The target is a bacterio-opsin activator from the Haloarculaceae, a family of salt-loving archaea, and the sequence here may be just one domain of it. Its binding site spans a helix, a loop and neighbouring strands, with nonpolar side chains flanked by charged ones.

Target sequence: MRYVRTVIIPREGGLHPVDETLAAEPNVTRELLHNISLLDDDTAITLFQLSGDVERIREIASESPEILEYQISEGEDHVTIYAHFVPNDTVVDLLSLFREYELILDMPLEYTADGGLRAHIVGEEDVIREVIPKVPDGLGLNLEQISDYVPEEERLFSMLTPRQQETLQAALEVGYYRVPREATHQDIADHLDRSDGTVGEHLRKIEAKVMAAIAP

Starting minibinder, 69 residues: HESEEEEKRKLAEYERVARRIKEIAQARGLPTLTDEQFREIKKEAAKQLGLEDADINKVYLIYLLLYPQ

In silico complex, binder last:
Amino acid sequence: MRYVRTVIIPREGGLHPVDETLAAEPNVTRELLHNISLLDDDTAITLFQLSGDVERIREIASESPEILEYQISEGEDHVTIYAHFVPNDTVVDLLSLFREYELILDMPLEYTADGGLRAHIVGEEDVIREVIPKVPDGLGLNLEQISDYVPEEERLFSMLTPRQQETLQAALEVGYYRVPREATHQDIADHLDRSDGTVGEHLRKIEAKVMAAIAP
Amino acid sequence: HESEEEEKRKLAEYERVARRIKEIAQARGLPTLTDEQFREIKKEAAKQLGLEDADINKVYLIYLLLYPQ
């Protein structure tokens, strides 16, 4: 299995009917695309996340003739929109690739600051090669990464040095990361037969690596 | 909307350009390419093959599949 991370930039339109209009709004930020799927009747559904001016977002959604049905859910820090819509040809062509080929579009996708959408694609190398010429010309691509696919948990743990791995496992065993916390640095140090100061330094480095990797 | 035959032809063209890029990079002693170097060498390789229309991002995907770094 291979992993491809690429920014997709539609040359016209966007992935859903109000995508460009929302991108142009000064008080609206597009954040995540949680799902997008093509239905059998050539319509599509999407679930996407925004922040900003809810009243403006509602106005934009209500005015689009290509949106057949929508629901807005307001959270504390974000707005989530479910929409059933009539897709443009580029969206149909793109989604048909994931329906026809053994490729996984690993959700969610992230909106980028430059107006693109970061896609995470998983599949076998020979399938990825076959699909490349089939990518619609209406999509700009900015390739960020190709690698072997590994589960995120396995990848994150393997980024730690052997000593950092040992320290993290000890911290978990003694309850240092429980809520409420059930151990101190000294308890970890005793478990590892090491100094308290060394444990603190290793935990800070572990936390820096993990938090940087899981934050978008 | 393209035929299966045309798509196979395009894939073969991308692979030819990618292989030529590797040859030029090797001749210049460049085991890895920056994005800027890739763009420059792709233009040269594509011109030599008469394949200037080959999409740079699709060629780059093929290149990295063929020549993992």
């Amino acid at each position: 299995m291979r992993y491809v991370r690429t920014v997709i930039i539609p040359r016209e339109g966007g992935l859903h009917p109000v995508d460009e209009t929302l991108a142009a709004e000064p008080n609206v930020t597009r954040e995540l695309l949680h799902n997008i799927s093509l239905l059998d009747d050539d319509t599509a559904i999407t679930l996407f996340q925004l922040s900003g001016d809810v009243e403006r977002i509602r106005e934009i959604a209500s005015e689009s003739p290509e949106i057949l049905e929508y629901q807005i859910s307001e959270g504390e820090d974000h707005v989530t929109i479910y929409a059933h819509f009539v897709p443009n040809d580029t969206v149909v062509d793109l989604l048909s690739l994931f329906r026809e080929y053994e490729l996984i579009l690993d959700m969610p996708l992230e909106y980028t600051a430059d107006g693109g959408l970061r896609a995470h694609i998983v599949g076998e190398e020979d399938v990825i090669r076959e699909v490349i010429p089939k990518v619609p010309d209406g999509l700009g691509l900015n390739l960020e990464q190709i690698s072997d696919y590994v589960p995120e948990e396995e990848r994150l743990f393997s980024m730690l040095t052997p000593r950092q791995q040992e320290t993290l496992q000890a911290a978990l065993e003694v309850g240092y990361y429980r809520v409420p916390r059930e151990a101190t640095h000294q308890d970890i140090a005793d478990h590892l037969d090491r100094s308290d100061g060394t444990v603190g330094e290793h935990l800070r480095k572990i936390e820096a690596k993990v938090m940087a990797a899981i934050a978008p | 909307h393209e035929s299966e035959e045309e798509e196979k032809r395009k894939l073969a063209e991308y692979e030819r350009v990618a292989r030529r890029i590797k040859e030029i990079a090797q001749a210049r002693g460049l085991p890895t390419l920056t994005d800027e170097q890739f763009r420059e060498i792709k233009k040269e390789a594509a011109k030599q093959l008469g394949l200037e229309d080959a999409d740079i991002n699709k060629v780059y995907l093929i290149y990295l599949l063929l020549y993992p770094q």

The binder meets this site mainly through helices 1 and 3. All structures and binding effects described here are predicted by computation rather than measured. Each candidate is made from the running best and compared with it.

## Candidate 1: E15→Y

E15→Y, in binder helix 1, is predicted to weaken binding greatly. The glutamate forms a salt bridge with target R129, which neutral tyrosine cannot do. The variant has no reliable bound structure, so the lost charge pair is only an inferred cause.

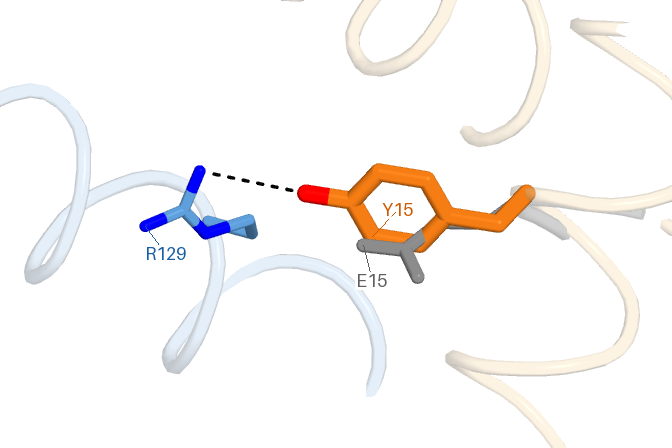
E15→Y beside target R129, with the old side chain gray, the new one orange and target residues blue. Each close-up shows one of several predicted models, with close polar atoms joined by dashes; the text follows the consensus of the predictions, so the two can differ.

## Candidate 2: L61→Y

With L61→Y in helix 3, predicted affinity is lower. Leucine rests against target V4, I132 and L143. The variant cannot be placed with confidence, but a larger ring with a polar tip plausibly fits this aliphatic patch poorly.

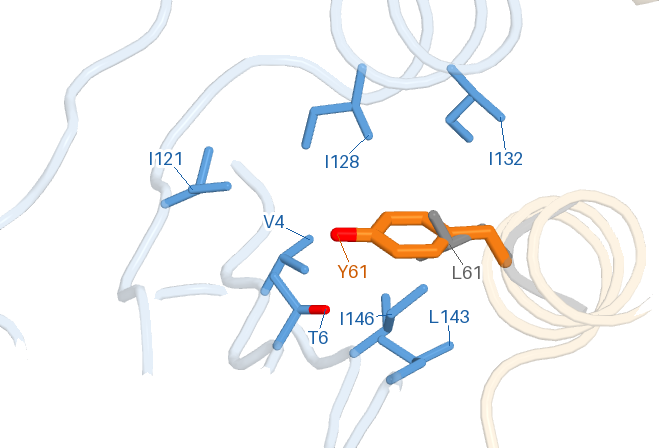
L61→Y among target residues including V4, I132 and L143.

## Candidate 3: K10→F/I62→M/L65→W

K10→F/I62→M/L65→W is far inferior by the score. Beforehand, binder K10 in helix 1 grazes target P133, while in helix 3, I62 meets target I132 and L65 lies against target E125, R129 and I146. Tryptophan may crowd the site, but the new arrangement is uncertain and no mutation is isolated.

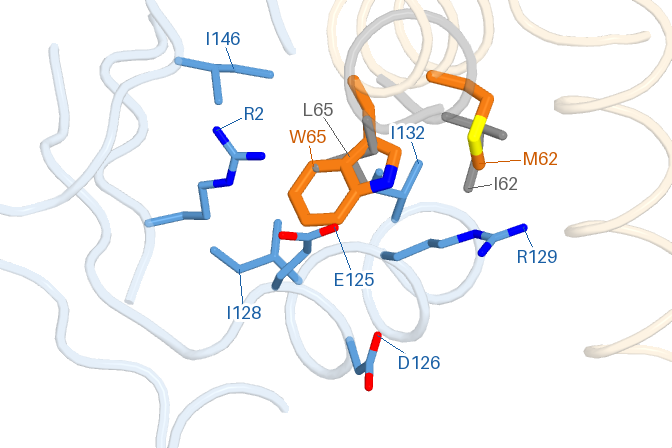
L65→W and I62→M near target E125, R129, I132 and I146.

## Candidate 4: L64→R

L64→R in helix 3 is predicted to strengthen binding and joins the running best. Leucine touches target I146, whereas arginine also reaches target L143, probably helped by its length. Elsewhere, binder I62 gains contact with target R129, while binder Y14, K58 and L65 lose their packing against target I132, V135 and E125, respectively.

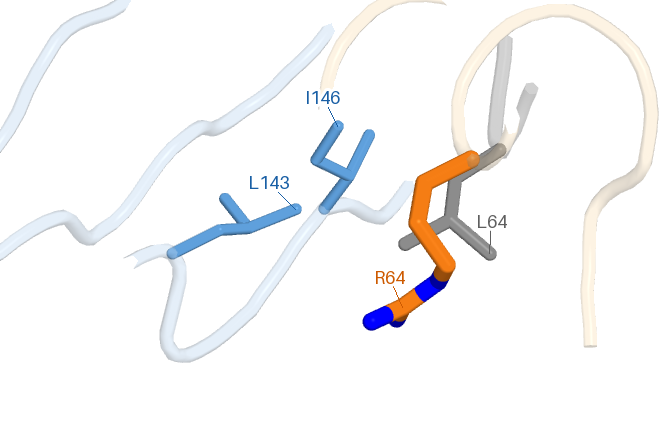
L64→R beside target L143 and I146.

## Candidate 5: D55→L

The loop mutation D55→L is expected to hurt. Aspartate just brushes target R11, and leucine just brushes target D137. Such faint contacts explain little, although attraction between the acid and the arginine may be lost.

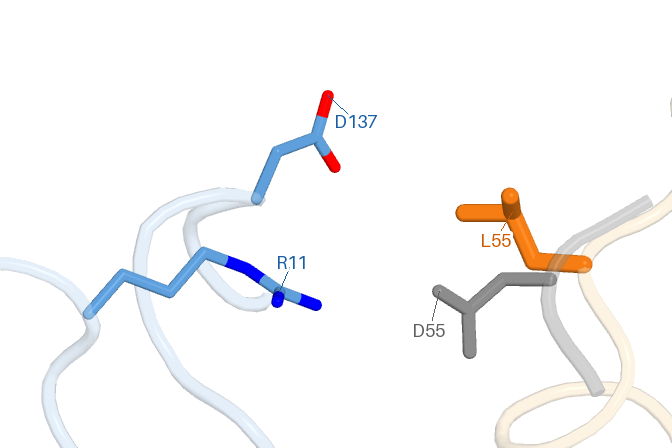
D55→L with target R11 and D137.

## Candidate 6: R64→H

R64→H lowers predicted affinity, so arginine stays. Histidine keeps the contact with target L143 but gives up I146, suggesting that the compact ring covers less of the strand.

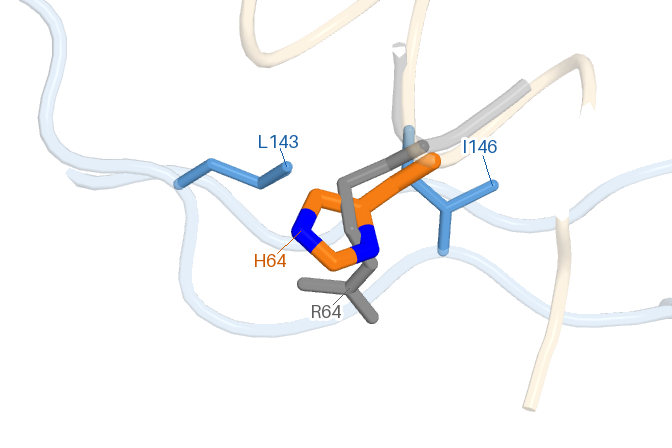
R64→H beside target L143 and I146.

## Candidate 7: E15→A

E15→A is expected to hurt severely. Alanine cannot make the salt bridge to target R129, and no dependable binding mode emerges. Since a small replacement fares badly just as tyrosine does, missing charge is a likelier cause than crowding.

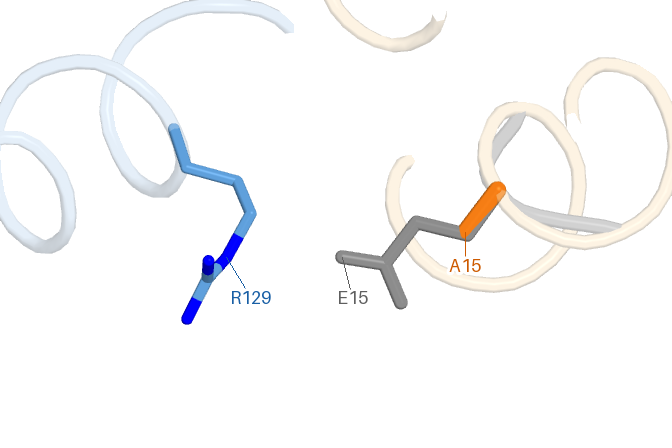
E15→A, overlaid on the earlier design's pose, with target R129.

## Candidate 8: N57→D

N57→D in helix 3 is superior by the score and is carried forward. Both residues lie against target L141 and hydrogen-bond to its backbone, so the contacts do not explain the gain. Longer-range attraction to target R11 is one possibility.

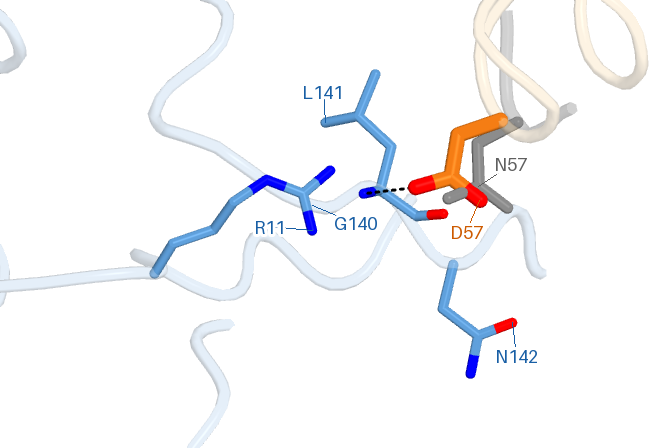
N57→D with target R11, G140, L141 and N142.

## Candidate 9: I62→Y

Predicted affinity is lower with I62→Y. Like isoleucine, tyrosine touches target R129 and I132, and it adds a hydrogen bond to the backbone of R129. These contacts leave the loss unexplained, though accommodating the ring and stripping water from its hydroxyl may cost more than the bond returns.

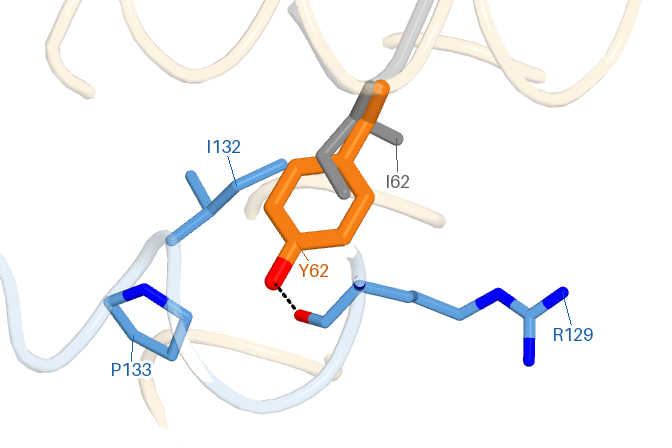
I62→Y with target R129, I132 and P133.

## Candidate 10: K10→M/K58→W/I62→L

K10→M/K58→W/I62→L is predicted to weaken binding sharply. Binder K58, in helix 3, lies along target I132 and V135, hydrogen-bonds to the V135 backbone and forms a salt bridge with target D137. Losing it may matter more than altering K10's marginal contact or I62's packing, but the mutations come together and yield no trustworthy complex.

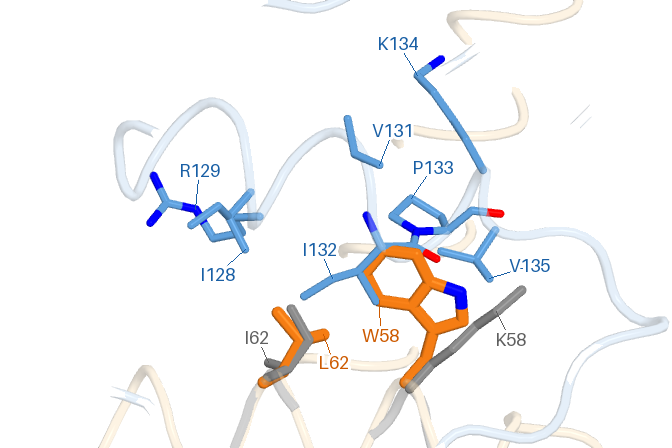
K58→W and I62→L, overlaid on the earlier design's pose, near target R129, I132 and V135.

## Candidate 11: E15→R

E15→R is far inferior by the score. The salt bridge with target R129 gives way to two positive charges close together, and binder L11 loses its contact with that same arginine. Repulsion probably compounds the loss of the acid.

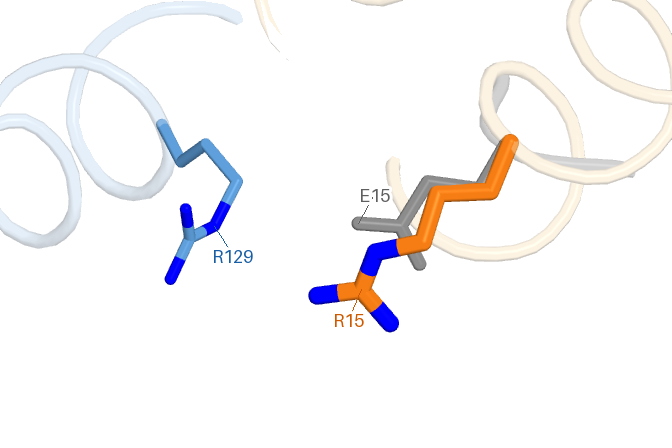
E15→R beside target R129.

## Candidate 12: E2→Y/E7→V/E15→W

With E2→Y/E7→V/E15→W, predicted affinity is much lower. Binder E2, in a loop, has no steady partner, but E7 in helix 1 pairs with target K134, and E15 with target R129. The variant's placement is unresolved. Judging by the single mutations at position 15, losing that glutamate could be enough.

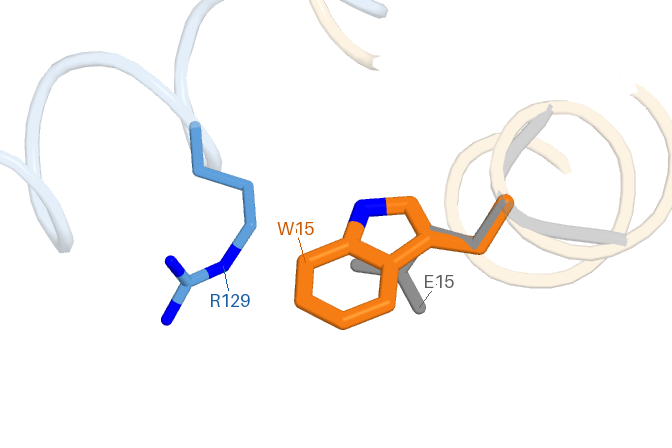
E15→W, overlaid on the earlier design's pose, with target R129.

## Candidate 13: K58→M

K58→M is expected to hurt greatly. Methionine resembles lysine in shape but lacks the ammonium group that can engage target D137 and the V135 backbone. No reliable complex is obtained, which suggests that a long nonpolar chain is insufficient.

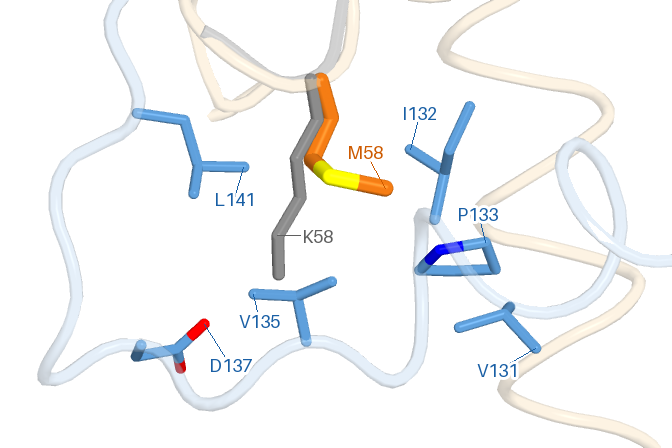
K58→M, overlaid on the earlier design's pose, near target I132, V135 and D137.

## Candidate 14: K58→V

K58→V is predicted to weaken binding by a wide margin. Short, branched valine has neither lysine's reach toward target V135 nor its charge for target D137. Its own contacts are uncertain, but the missing amine is a plausible cause shared with methionine.

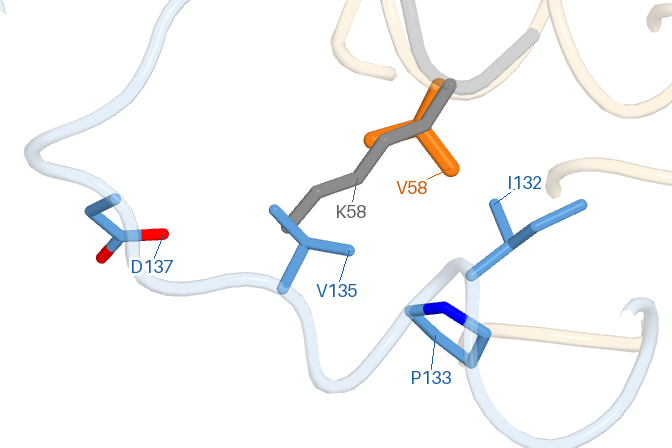
K58→V with target I132, P133, V135 and D137.

## Candidate 15: E7→A

E7→A is expected to help and enters the running best. Alanine gives up the salt bridge with target K134 but sits against both P133 and K134. Binder E4 now pairs with that lysine, while binder L11 loses contact with target P133. The original bridge may be dispensable because a neighbouring acid takes over.

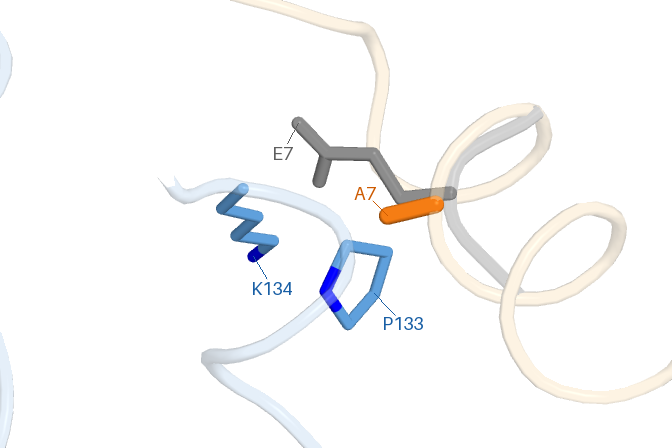
E7→A beside target P133 and K134.

## Candidate 16: L61→I

L61→I leaves predicted affinity about the same, and leucine is retained. In the running best, leucine touches target L143, whereas isoleucine also meets target I132 and L141. The added contacts bring no clear benefit, and either isomer seems to suit this nonpolar patch.

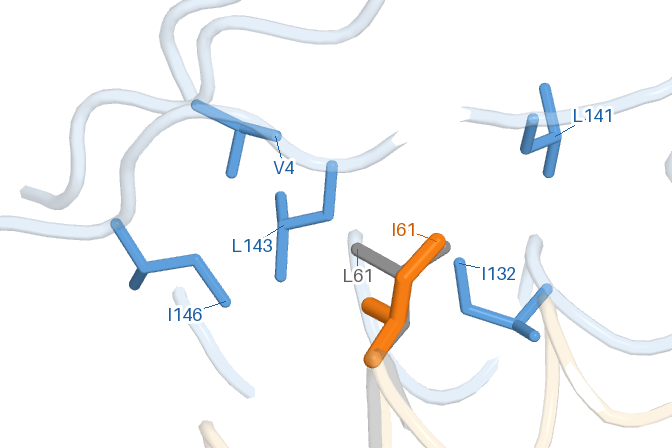
L61→I among target V4, I132, L141, L143 and I146.

## Candidate 17: E2→I/Y60→K/L66→M

E2→I/Y60→K/L66→M has higher predicted affinity and becomes the running best. Where glutamate only skims target P133, isoleucine settles against P133 and K134. In helix 3, K60 keeps little of tyrosine's contact with target L143, and position 66 has no steady partner before or after. The new nonpolar packing may contribute, but no single mutation can be credited.

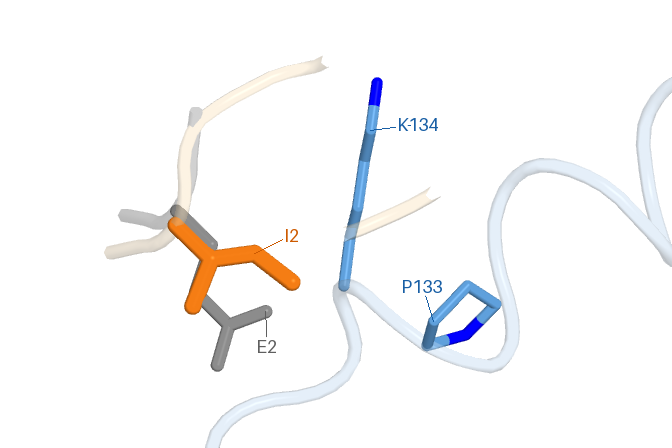
E2→I beside target P133 and K134.

## Candidate 18: E15→R/K58→S/L65→M

E15→R/K58→S/L65→M is far inferior by the score. It removes the charge partners of target R129 and D137 and replaces the leucine lying against target E125, R129 and I146. The bound arrangement is uncertain. Earlier single mutations implicate positions 15 and 58, while the effect of L65→M remains unknown.

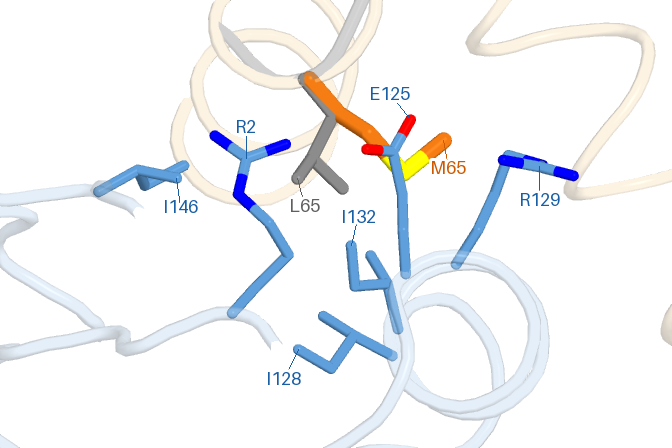
L65→M, overlaid on the earlier design's pose, near target E125, R129 and I146.

## The resulting design

Candidate 17 is the overall best, with far higher predicted affinity than the start and a confidently modelled interface. It carries E2→I/E7→A/N57→D/Y60→K/L64→R/L66→M.

Final sequence: HISEEEAKRKLAEYERVARRIKEIAQARGLPTLTDEQFREIKKEAAKQLGLEDADIDKVKLIYRLMYPQ

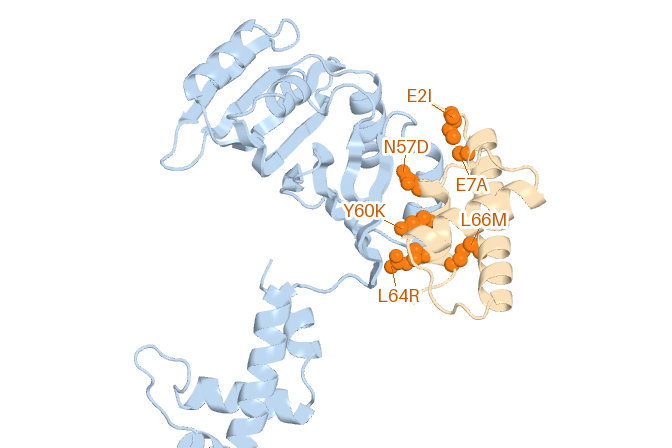
The final complex, with the target pale blue, the binder pale orange and side chains that differ from the start as orange spheres.

Above all, the predictions favor two charged binder residues: glutamate at 15, paired with target R129, and lysine at 58, engaging target D137 and the V135 backbone. Every replacement tried at either position is expected to hurt greatly. In the final model, binder E4 and D55 add salt bridges to target K134 and R11.

On the nonpolar surface around target I132, L143 and I146, the predictions favor medium aliphatic side chains: leucine or isoleucine at binder position 61 and isoleucine at 62. Leucine at 65 also lies there, though it is never varied alone. Arginine is preferred at 64, aspartate at 57 and alanine at 7, while isoleucine at 2 is supported only as part of a combination.

The changes to avoid, on these predictions, are removing the charge at 15 or 58, placing tyrosine at 61 or 62, and using leucine at 55 or histidine at 64.